# Nanobody mutations against an archaeal DUF4350 domain

The site on this target, a DUF4350 domain-containing protein from Archaeoglobi, is built mostly of loops that mix aromatic rings with acidic side chains. A binder has to cover those rings while leaving nearby carboxylates and backbone groups with either water or a hydrogen-bond partner.

Target sequence: MRVGWDATHGEFIADDYYYFSKLRNFVDAEIDCVYSFYKLEDYDVIVFNYPEVRFKLREISRIKSWLRKGKTVVFASYYNNLDNVTEIINSVLKKLGVEVRISSDVIVDEEKNDGDRMHPLAKYGDRVVVMPCSSSVVGGEAFVEGFSSAECNNGSKCFAAYEEFGKGKVIVLGTCVFWDNYSIEKYDNRVLANDILSGKI

Starting nanobody (VHH): QVQLQESGGGLVQAGGSLRLSCAASGTTFNIFIMGWYRQAPGKERELVAGITRRGSAFYADSVKSRFTISRDNAKNTVYLQMNSLKPEDTAVYYCAADTTMVPIYDYWGQGTQVTVSS

Folding the sequences together gives this model.
């Protein structure tokens, strides 16, 4: 499984020494940071991790083509629409014609957290992960969900969902933090990250 | 390694204003999420304000609308403009650089004292 990690929309990338450099150590997939948008078509899983730059219509059209060919496309956001990341991702999702969206909010948990109410624990099947600094995800098929104690202004307790598109799927994550250098070794976060990047979702 | 040096602290009357500066050296400044924290005697260190690489700001509720964080990546400097100061704002103020997407800051300055008299 080959992962193309976009570097053309102002993202945090897997080569970021301070922020995301540990992820490669915990997943089976080969991760390439891709500095030419159209070369992303050479990959099975395409990741947009915290995109801070708006997508061109040509690029969205190309993403639609990749999905129809059976590729997996992953969007990872952050809480409260910081750096406009949530709005940028939602603009792409809308133009793709999928229903899944990210809210401009934050999921918190006063009871089941990793030492901070903004670092909620969540369920991934029978596993527990931590999903820090996450917006809520609305629509699609949820695969990471909060415990009953989780709270959010819009009522959603979903941290991650997918939606099929043609032969492919779109994966939407309310946070990019769960696989950063702080979180990747916590709980079963490495299992979740590996499953996403291996196309097992 | 990043080194951080605060300046601009001092004594000011309640209702006054003060601007703190934080100069960074030792690496490319624009790759970090930056923040200001403060610690009053006998209290825990608390977040005051943070700013992302591209300039999105976030604030503690106690300072929202009165304080403004900004950054100048060309000068490797972060600023905290503090308006409508209250005696409760008296603290040592620390500049910090974050090496994770969680606001747990790994590099700290030595601090600058801000004292607000009534």
């Amino acid at each position: 499984m080959r992962v193309g990690w976009d570097a053309t929309h102002g993202e945090f990338i897997a080569d970021d020494y301070y922020y995301f450099s540990k992820l490669r150590n915990f997943v089976d997939a080969e991760i390439d940071c891709v500095y030419s948008f159209y070369k992303l078509e050479d990959y099975d899983v395409i990741v947009f991790n915290y995109p801070e730059v708006r997508f061109k219509l040509r690029e969205i059209s190309r993403i639609k083509s990749w999905l129809r060919k059976g590729k997996t496309v992953v969007f990872a956001s952050y809480y409260n629409n910081l750096d406009n990341v949530t709005e940028i991702i939602n603009s792409v999702l809308k133009k793709l014609g999928v229903e899944v969206r990210i809210s401009s909010d934050v999921i918190v948990d006063e009871e089941k957290n990793d030492g901070d109410r903004m670092h909620p624990l969540a369920k991934y099947g029978d596993r527990v992960v931590v999903m820090p600094c996450s917006s809520s995800v609305v629509g699609g098929e949820a695969f990471v969900e909060g415990f009953s104690s989780a709270e959010c202004n819009n009522g959603s307790k979903c941290f991650a969902a997918y939606e099929e598109f043609g032969k492919g799927k779109v994966i939407v994550l309310g946070t990019c933090v769960f696989w950063d250098n702080y979180s990747i070794e916590k709980y079963d976060n490495r299992v979740l990250a590996n499953d996403i990047l291996s196309g097992k979702i | 390694q990043v080194q951080l040096q605060e300046s601009g602290g001092g004594l000011v009357q309640a209702g006054g204003s003060l601007r703190l500066s934080c100069a960074a050296s030792g690496t490319t400044f624009n790759i970090f999420i930056m923040g200001w924290y403060r610690q009053a005697p006998g209290k825990e260190r608390e977040l005051v304000a943070g700013i992302t690489r591209r300039g999105s700001a976030f604030y503690a509720d106690s300072v929202k609308s009165r304080f403004t964080i900004s950054r100048d990546n060309a000068k490797n400097t972060v600023y905290l403009q503090m308006n409508s100061l209250k005696p409760e704002d008296t603290a040592v103020y620390y500049c910090a650089a974050d090496t994770t997407m969680v606001p747990i800051y790994d590099y700290w300055g030595q601090g600058t004292q801000v004292t607000v008299s009534s």

All structures and binding effects described here are computed predictions, and however plausible, none has been measured. Residues are numbered sequentially along each chain, not by an antibody scheme. Each trial mutates the running best, which is initially the starting nanobody.

## Trial 1: Phe58 to Leu

With Phe58 changed to Leu, the complex is predicted to stay about as stable as before. In CDR2, the phenyl ring only grazes target Tyr79 and Leu82, whereas leucine packs against Leu82. CDR1 also shifts: binder Phe32 leaves target Tyr18 for Phe12 and Tyr19, and takes over the backbone hydrogen bond to Tyr19 from binder Ile33. These changes bring no net gain, and the starting design stays.

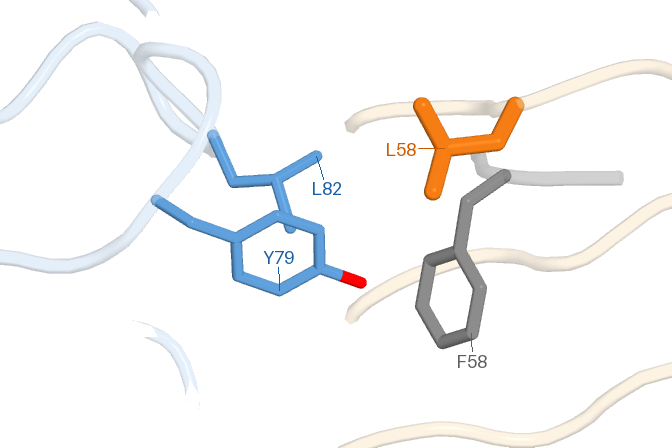
Phe58 to Leu beside target Tyr79 and Leu82, with the old side chain in gray, the new one in orange and target residues in blue. Each close-up shows one of several predicted models, with close polar atoms joined by dashes; the text goes by what most predictions agree on, which may be fewer bonds.

## Trial 2: Met101 to Asn

Following the mutation of Met101 to Asn, the modelled complex is far less stable. This CDR3 methionine sits in a largely aromatic pocket that includes target Phe12, Tyr19, Phe20, Tyr50, Tyr78 and Val177. The variant has no reliable pose, probably because a short, polar amide cannot fill the pocket and is costly to bury. Met101 is kept.

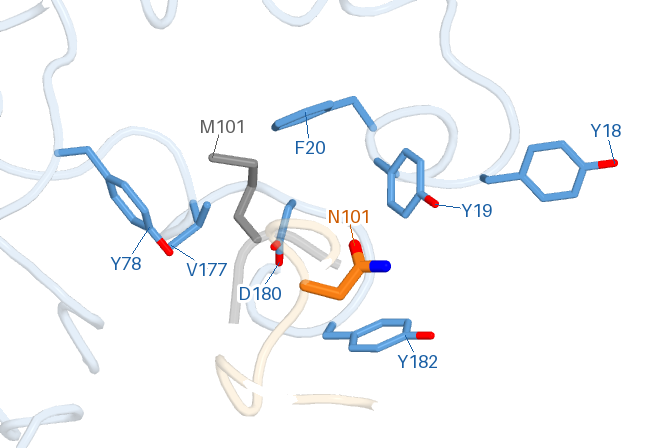
Met101 to Asn, with target Tyr19, Phe20, Tyr78 and Val177 among the residues shown.

## Trial 3: Thr28 to Ile

Introduced into the binder, Thr28 to Ile improves the predicted affinity. The CDR1 threonine has no lasting contact, while isoleucine lies against target Tyr18 and Tyr19, and binder Thr27 gains a hydrogen bond to Tyr18. CDR1 otherwise shifts much as in trial 1, where that brought no benefit, so the added nonpolar contact with the tyrosines is a likely source of the gain. This variant becomes the running best.

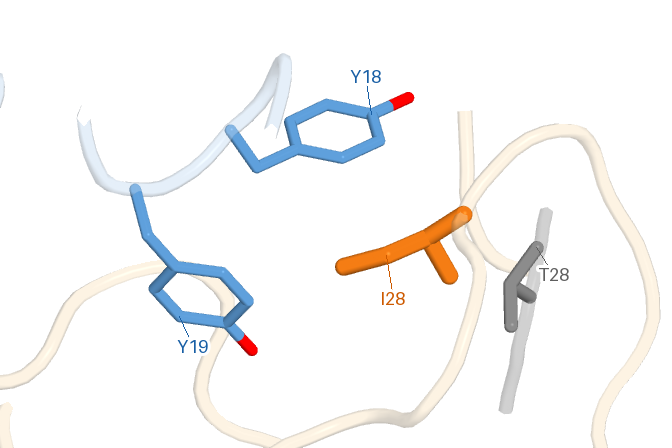
Thr28 to Ile near target Tyr18 and Tyr19, with the old binder laid onto the new pose.

## Trial 4: Thr52 to Trp

The Thr52 to Trp variant is set against the running best, and its predicted binding is far inferior. Thr52, in CDR2, packs against target Leu82 and Asp83 and hydrogen-bonds to Asp83. With tryptophan, no dependable pose emerges. The indole is presumably too bulky to take the place of a small hydroxyl-bearing side chain, and the mutation is dropped.

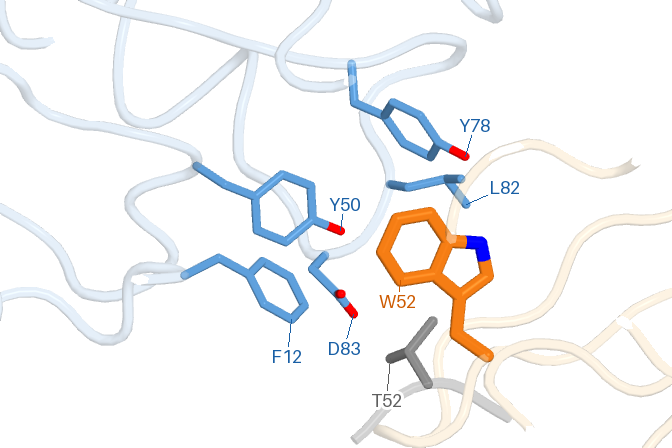
Thr52 to Trp among target Phe12, Tyr50, Tyr78, Leu82 and Asp83.

## Trial 5: Met101 to Asn, with Ile28 present

Owing to Met101 to Asn, the modelled complex again weakens greatly. Methionine still fills the aromatic pocket in this background, with its backbone bonded to target Tyr78, and asparagine again leaves the pose uncertain. Ile28 apparently cannot compensate for the loss of this anchor, so Met101 stays.

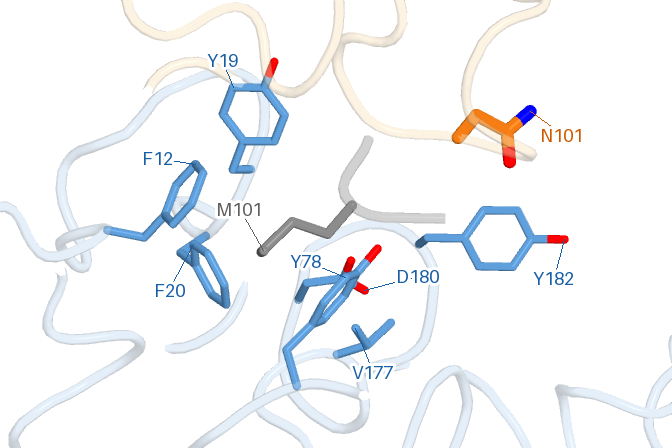
Met101 to Asn near target Phe12, Tyr19, Phe20 and Tyr78, with the variant laid onto the earlier design's pose.

## Trial 6: Arg53 to His

Following Arg53 to His, the complex is predicted to be much less stable. The CDR2 arginine forms a salt bridge with target Glu52, hydrogen-bonds to the Gly10 backbone and rests on Phe12. Histidine keeps the Phe12 contact but offers Glu52 only a hydrogen bond. Binder Arg54 picks up a salt bridge to Glu52, while binder Thr27 and Thr99 lose contacts with target Tyr18. A short, mostly neutral ring may suit this acidic edge less well than a flexible cation. The mutation is not kept.

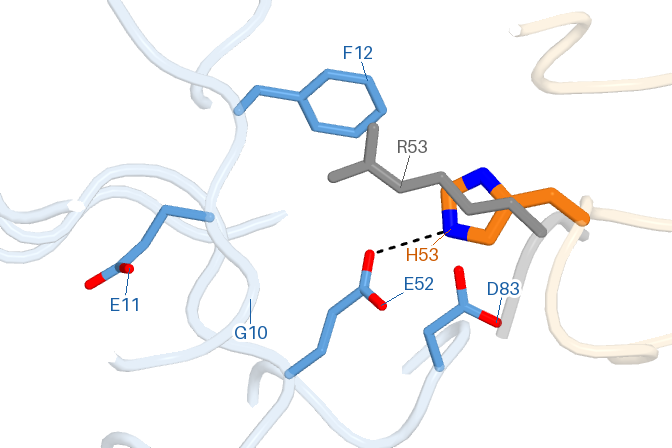
Arg53 to His with target Gly10, Glu11, Phe12, Glu52 and Asp83.

## Trial 7: Pro103 to Ala

Placed in CDR3, Pro103 to Ala gives a higher predicted affinity. Proline only brushes target Tyr78 and Cys133, whereas alanine packs against Met118. Removing the ring may let the loop settle more closely. Elsewhere, binder Asn30 now packs on target Tyr18 and replaces Phe32 as backbone partner to Tyr19, and binder Arg54 gains a salt bridge to Glu52. Ala103 joins Ile28 in the running best.

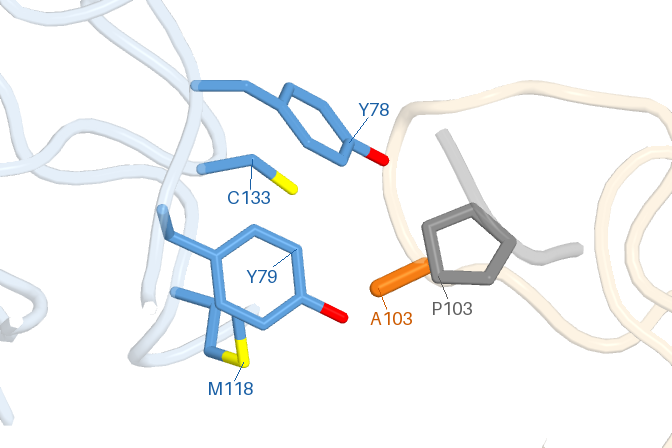
Pro103 to Ala with target Tyr78, Tyr79, Met118 and Cys133.

## Trial 8: Thr52 to Trp, with Ile28 and Ala103 present

Compared with the new running best, the Thr52 to Trp variant shows inferior predicted binding. This time the indole finds a place against target Tyr78 and Leu82, but the hydrogen bond to Asp83 is gone, and binder Phe32 loses its packing on Tyr50 and Tyr78. Tryptophan seems to gain its contacts at the expense of a neighbour's. Thr52 is retained.

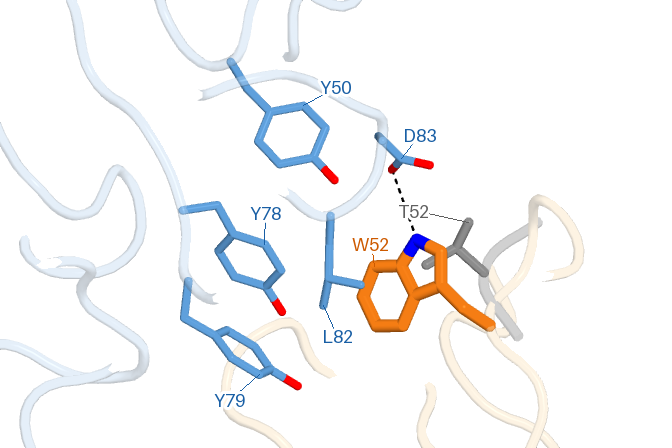
Thr52 to Trp with target Tyr50, Tyr78, Tyr79, Leu82 and Asp83.

## Trial 9: Asn30 to Ser

Owing to Asn30 to Ser, the predicted complex weakens sharply. Asparagine packs on target Tyr18 and bonds through its backbone to Tyr19, while serine holds neither contact. Hydrogen bonds from binder Thr99 to Tyr18 and from binder Ser56 to the Asp83 backbone also disappear. Serine may be too small to seat CDR1 against the tyrosine ring, and it is not carried forward.

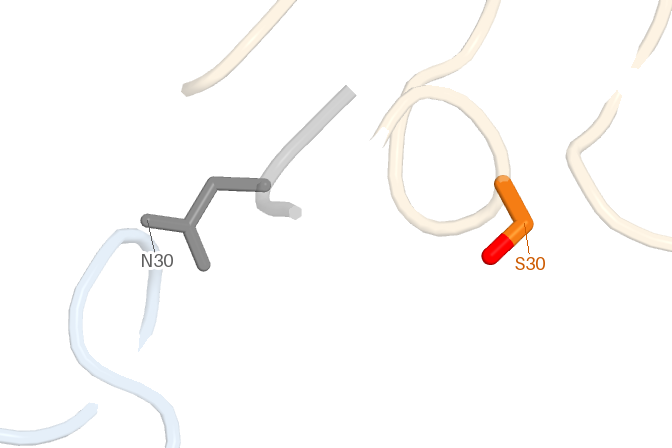
Asn30 to Ser, with the old binder laid onto the new pose and no target residues drawn.

## Trial 10: Arg54 to Glu

Following Arg54 to Glu, the modelled complex is about equally stable. In CDR2, a salt bridge with target Glu52 gives way to a close approach of like charges, while packing on Asp83 persists. The contacts alone would suggest a penalty, so they do not explain the result, although water may screen the charges. Arg54 remains.

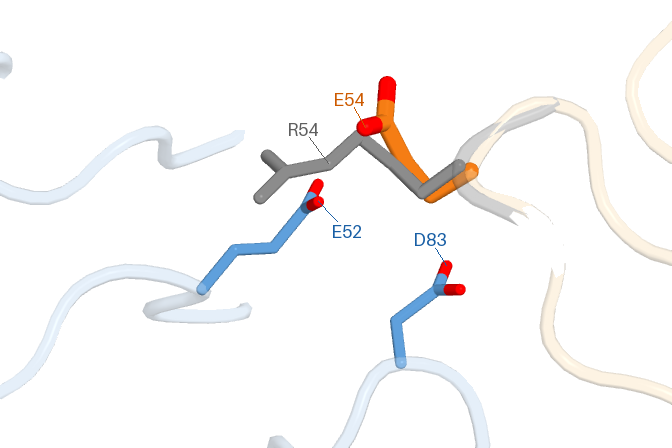
Arg54 to Glu beside target Glu52 and Asp83.

## Trial 11: Met101 to Phe and Ala103 to Thr

Introduced together, Met101 to Phe and Ala103 to Thr severely compromise the predicted affinity. Phenylalanine occupies the methionine's pocket and additionally touches target Phe20, Tyr78 and Cys176. Threonine gives up alanine's packing on Met118 and only skims the nearby residues, while binder Asn30 and Thr99 lose contacts with target Tyr18. A rigid ring or a branched side chain could distort CDR3, but neither mutation is tested alone. Both are discarded.

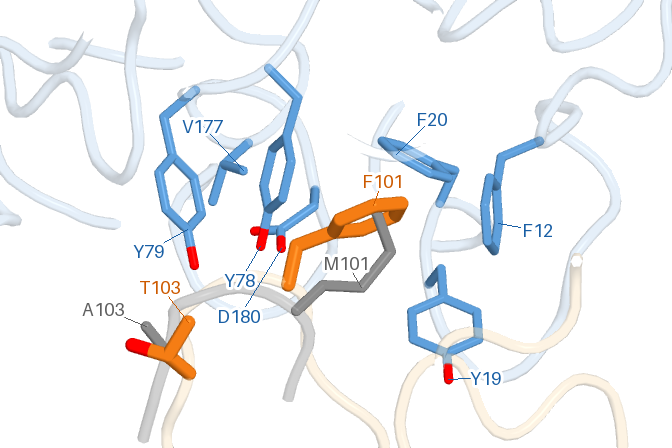
Met101 to Phe and Ala103 to Thr, with target Phe12, Tyr19, Phe20, Tyr78 and Tyr79 among the residues shown.

## Trial 12: Ala103 to Gly

Set against the running best, the Ala103 to Gly variant is predicted to bind less well. Without the methyl group, packing on target Met118 is lost. The rest of CDR3 loosens too, as Met101, Val102 and Ile104 lose contact with target Val177, Pro132 and Tyr182, respectively. Glycine probably makes the loop too flexible, and Ala103 is kept.

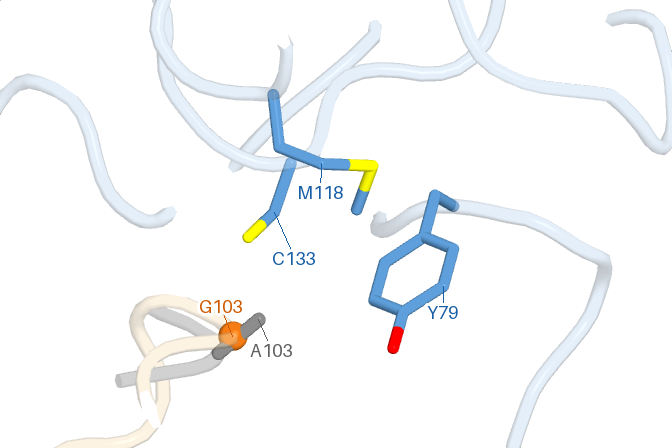
Ala103 to Gly with target Tyr79, Met118 and Cys133.

## Trial 13: Asn30 to Val

With Asn30 changed to Val, the complex holds about as well as before in the prediction. Valine preserves both the packing on target Tyr18 and the backbone hydrogen bond to Tyr19. The amide therefore seems dispensable, provided the side chain has enough bulk to meet the ring. The running best is unchanged.

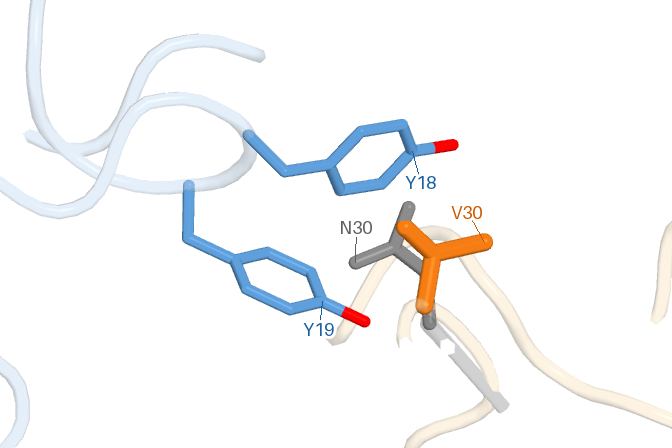
Asn30 to Val beside target Tyr18 and Tyr19.

## Trial 14: Phe32 to Glu and Phe58 to Trp

Following Phe32 to Glu and Phe58 to Trp, the modelled complex is far less stable. Phe32 nestles among target Phe12, Tyr50 and Tyr78, whereas glutamate loses that packing and brings its negative charge near Asp83. Trp58 keeps the existing contact with target Leu82. The contacts cast more suspicion on Glu32, though the paired mutations cannot be separated. Neither is kept.

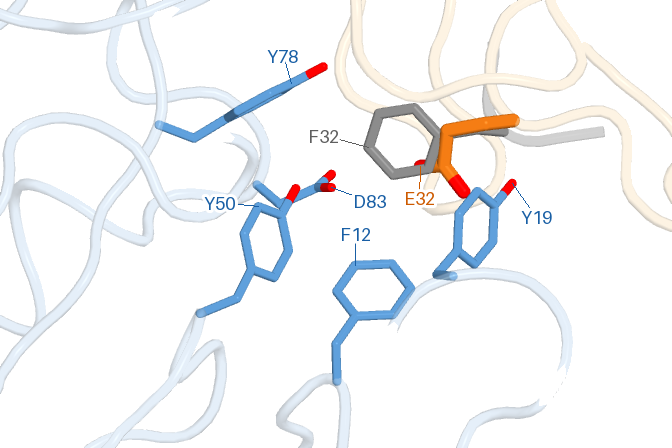
Phe32 to Glu with target Phe12, Tyr19, Tyr50, Tyr78 and Asp83.

## Trial 15: Thr99 to Gln

Introduced into CDR3, Thr99 to Gln lowers the predicted affinity. Threonine both packs against and hydrogen-bonds to target Tyr18, but glutamine retains only the backbone bond to Tyr19. Its amide likely lies too far out to replace the threonine hydroxyl. Thr99 stays.

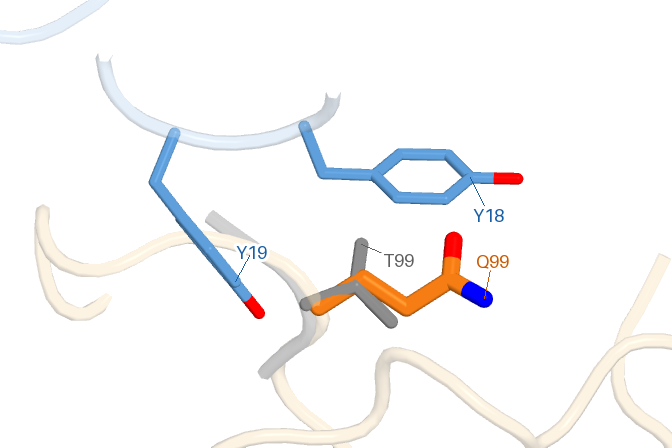
Thr99 to Gln beside target Tyr18 and Tyr19.

## Trial 16: Asn30 to Arg

The Asn30 to Arg variant is essentially indistinguishable from the running best in predicted binding. Like asparagine and valine, arginine packs on target Tyr18 and keeps the backbone bond to Tyr19. This suggests that sufficient size matters more here than charge. Asn30 remains in place.

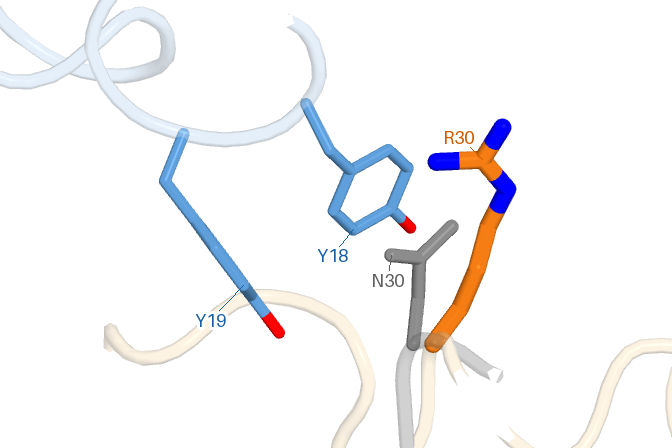
Asn30 to Arg beside target Tyr18 and Tyr19.

## Trial 17: Arg53 to Lys and Phe58 to Leu

Owing to Arg53 to Lys together with Phe58 to Leu, the predicted complex strengthens. Arg53 by now only packs on target Phe12, and lysine makes no persistent contact, although it preserves the positive charge. Leu58 keeps the Leu82 contact and adds target Tyr79. That closer fit could help, but leucine alone made little difference in the background of trial 1, so neither mutation can take sole credit. Both enter the running best.

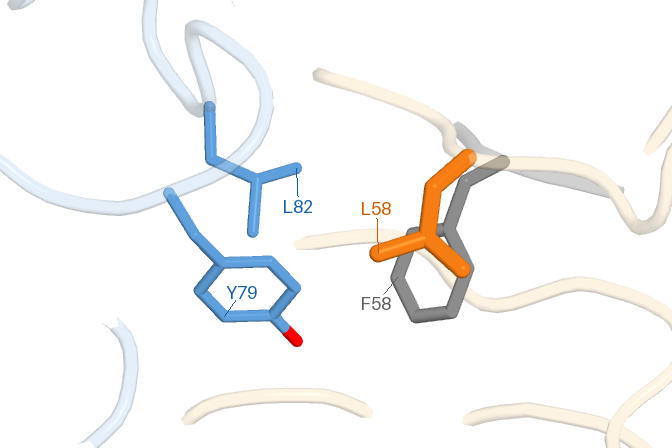
Phe58 to Leu beside target Tyr79 and Leu82.

## Trial 18: Phe32 to Asn

Following Phe32 to Asn, the complex is predicted to be less stable. The ring's packing on target Phe12, Tyr50 and Tyr78 is reduced to glancing contact with Phe12 and Tyr19, and binder Met101 also loses its packing on Tyr78. As with glutamate, a polar side chain appears to be a poor match for this aromatic cluster. Phe32 is retained.

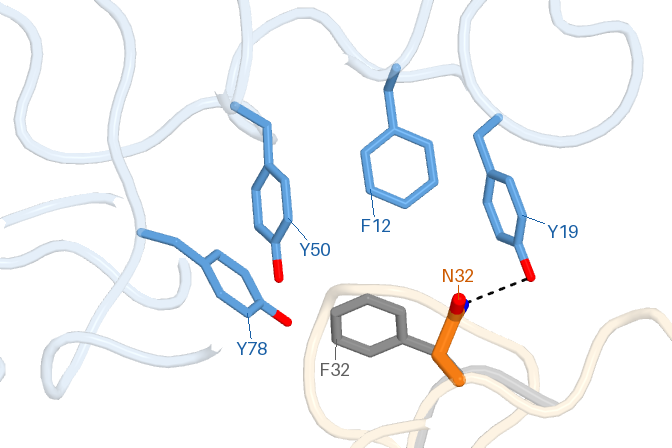
Phe32 to Asn with target Phe12, Tyr19, Tyr50 and Tyr78.

## The final design

The best design overall comes from trial 17 and carries Thr28 to Ile, Arg53 to Lys, Phe58 to Leu and Pro103 to Ala. It is predicted to bind far better than the starting nanobody, and its interface is modelled with confidence.

Final sequence: QVQLQESGGGLVQAGGSLRLSCAASGTIFNIFIMGWYRQAPGKERELVAGITKRGSALYADSVKSRFTISRDNAKNTVYLQMNSLKPEDTAVYYCAADTTMVAIYDYWGQGTQVTVSS

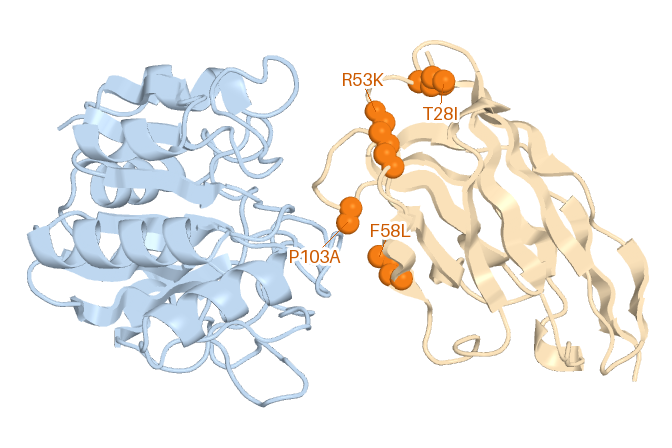
The whole final complex, with the target in pale blue, the binder in pale orange and side chains that differ from the start as orange spheres.

## What this target wants from a binder

The predictions favor a nonpolar core, with binder Met101 in the aromatic pocket and Phe32 against target Phe12, Tyr50 and Tyr78. Binder Val102 and Ile104 extend it toward target His119 and Tyr182, though neither is varied here. At target Tyr18 and Tyr19, the models favor Thr99 and a residue at binder position 30 large enough to pack, such as Asn, Val or Arg.

In CDR2, small hydroxyl-bearing Thr52 and Ser56 meet target Asp83, and Leu58 covers Tyr79 and Leu82. Position 53 appears to suit a flexible cation, whereas position 54 tolerates charge reversal. Ile28 and Ala103 each improve predicted binding, yet neither is among the main contacts of the final model, so they may act partly through loop shape.

The predictions argue against polar replacements at binder positions 32 and 101, a bulky ring at 52, Ser at 30, His at 53, Gln at 99, and Gly or Pro at 103.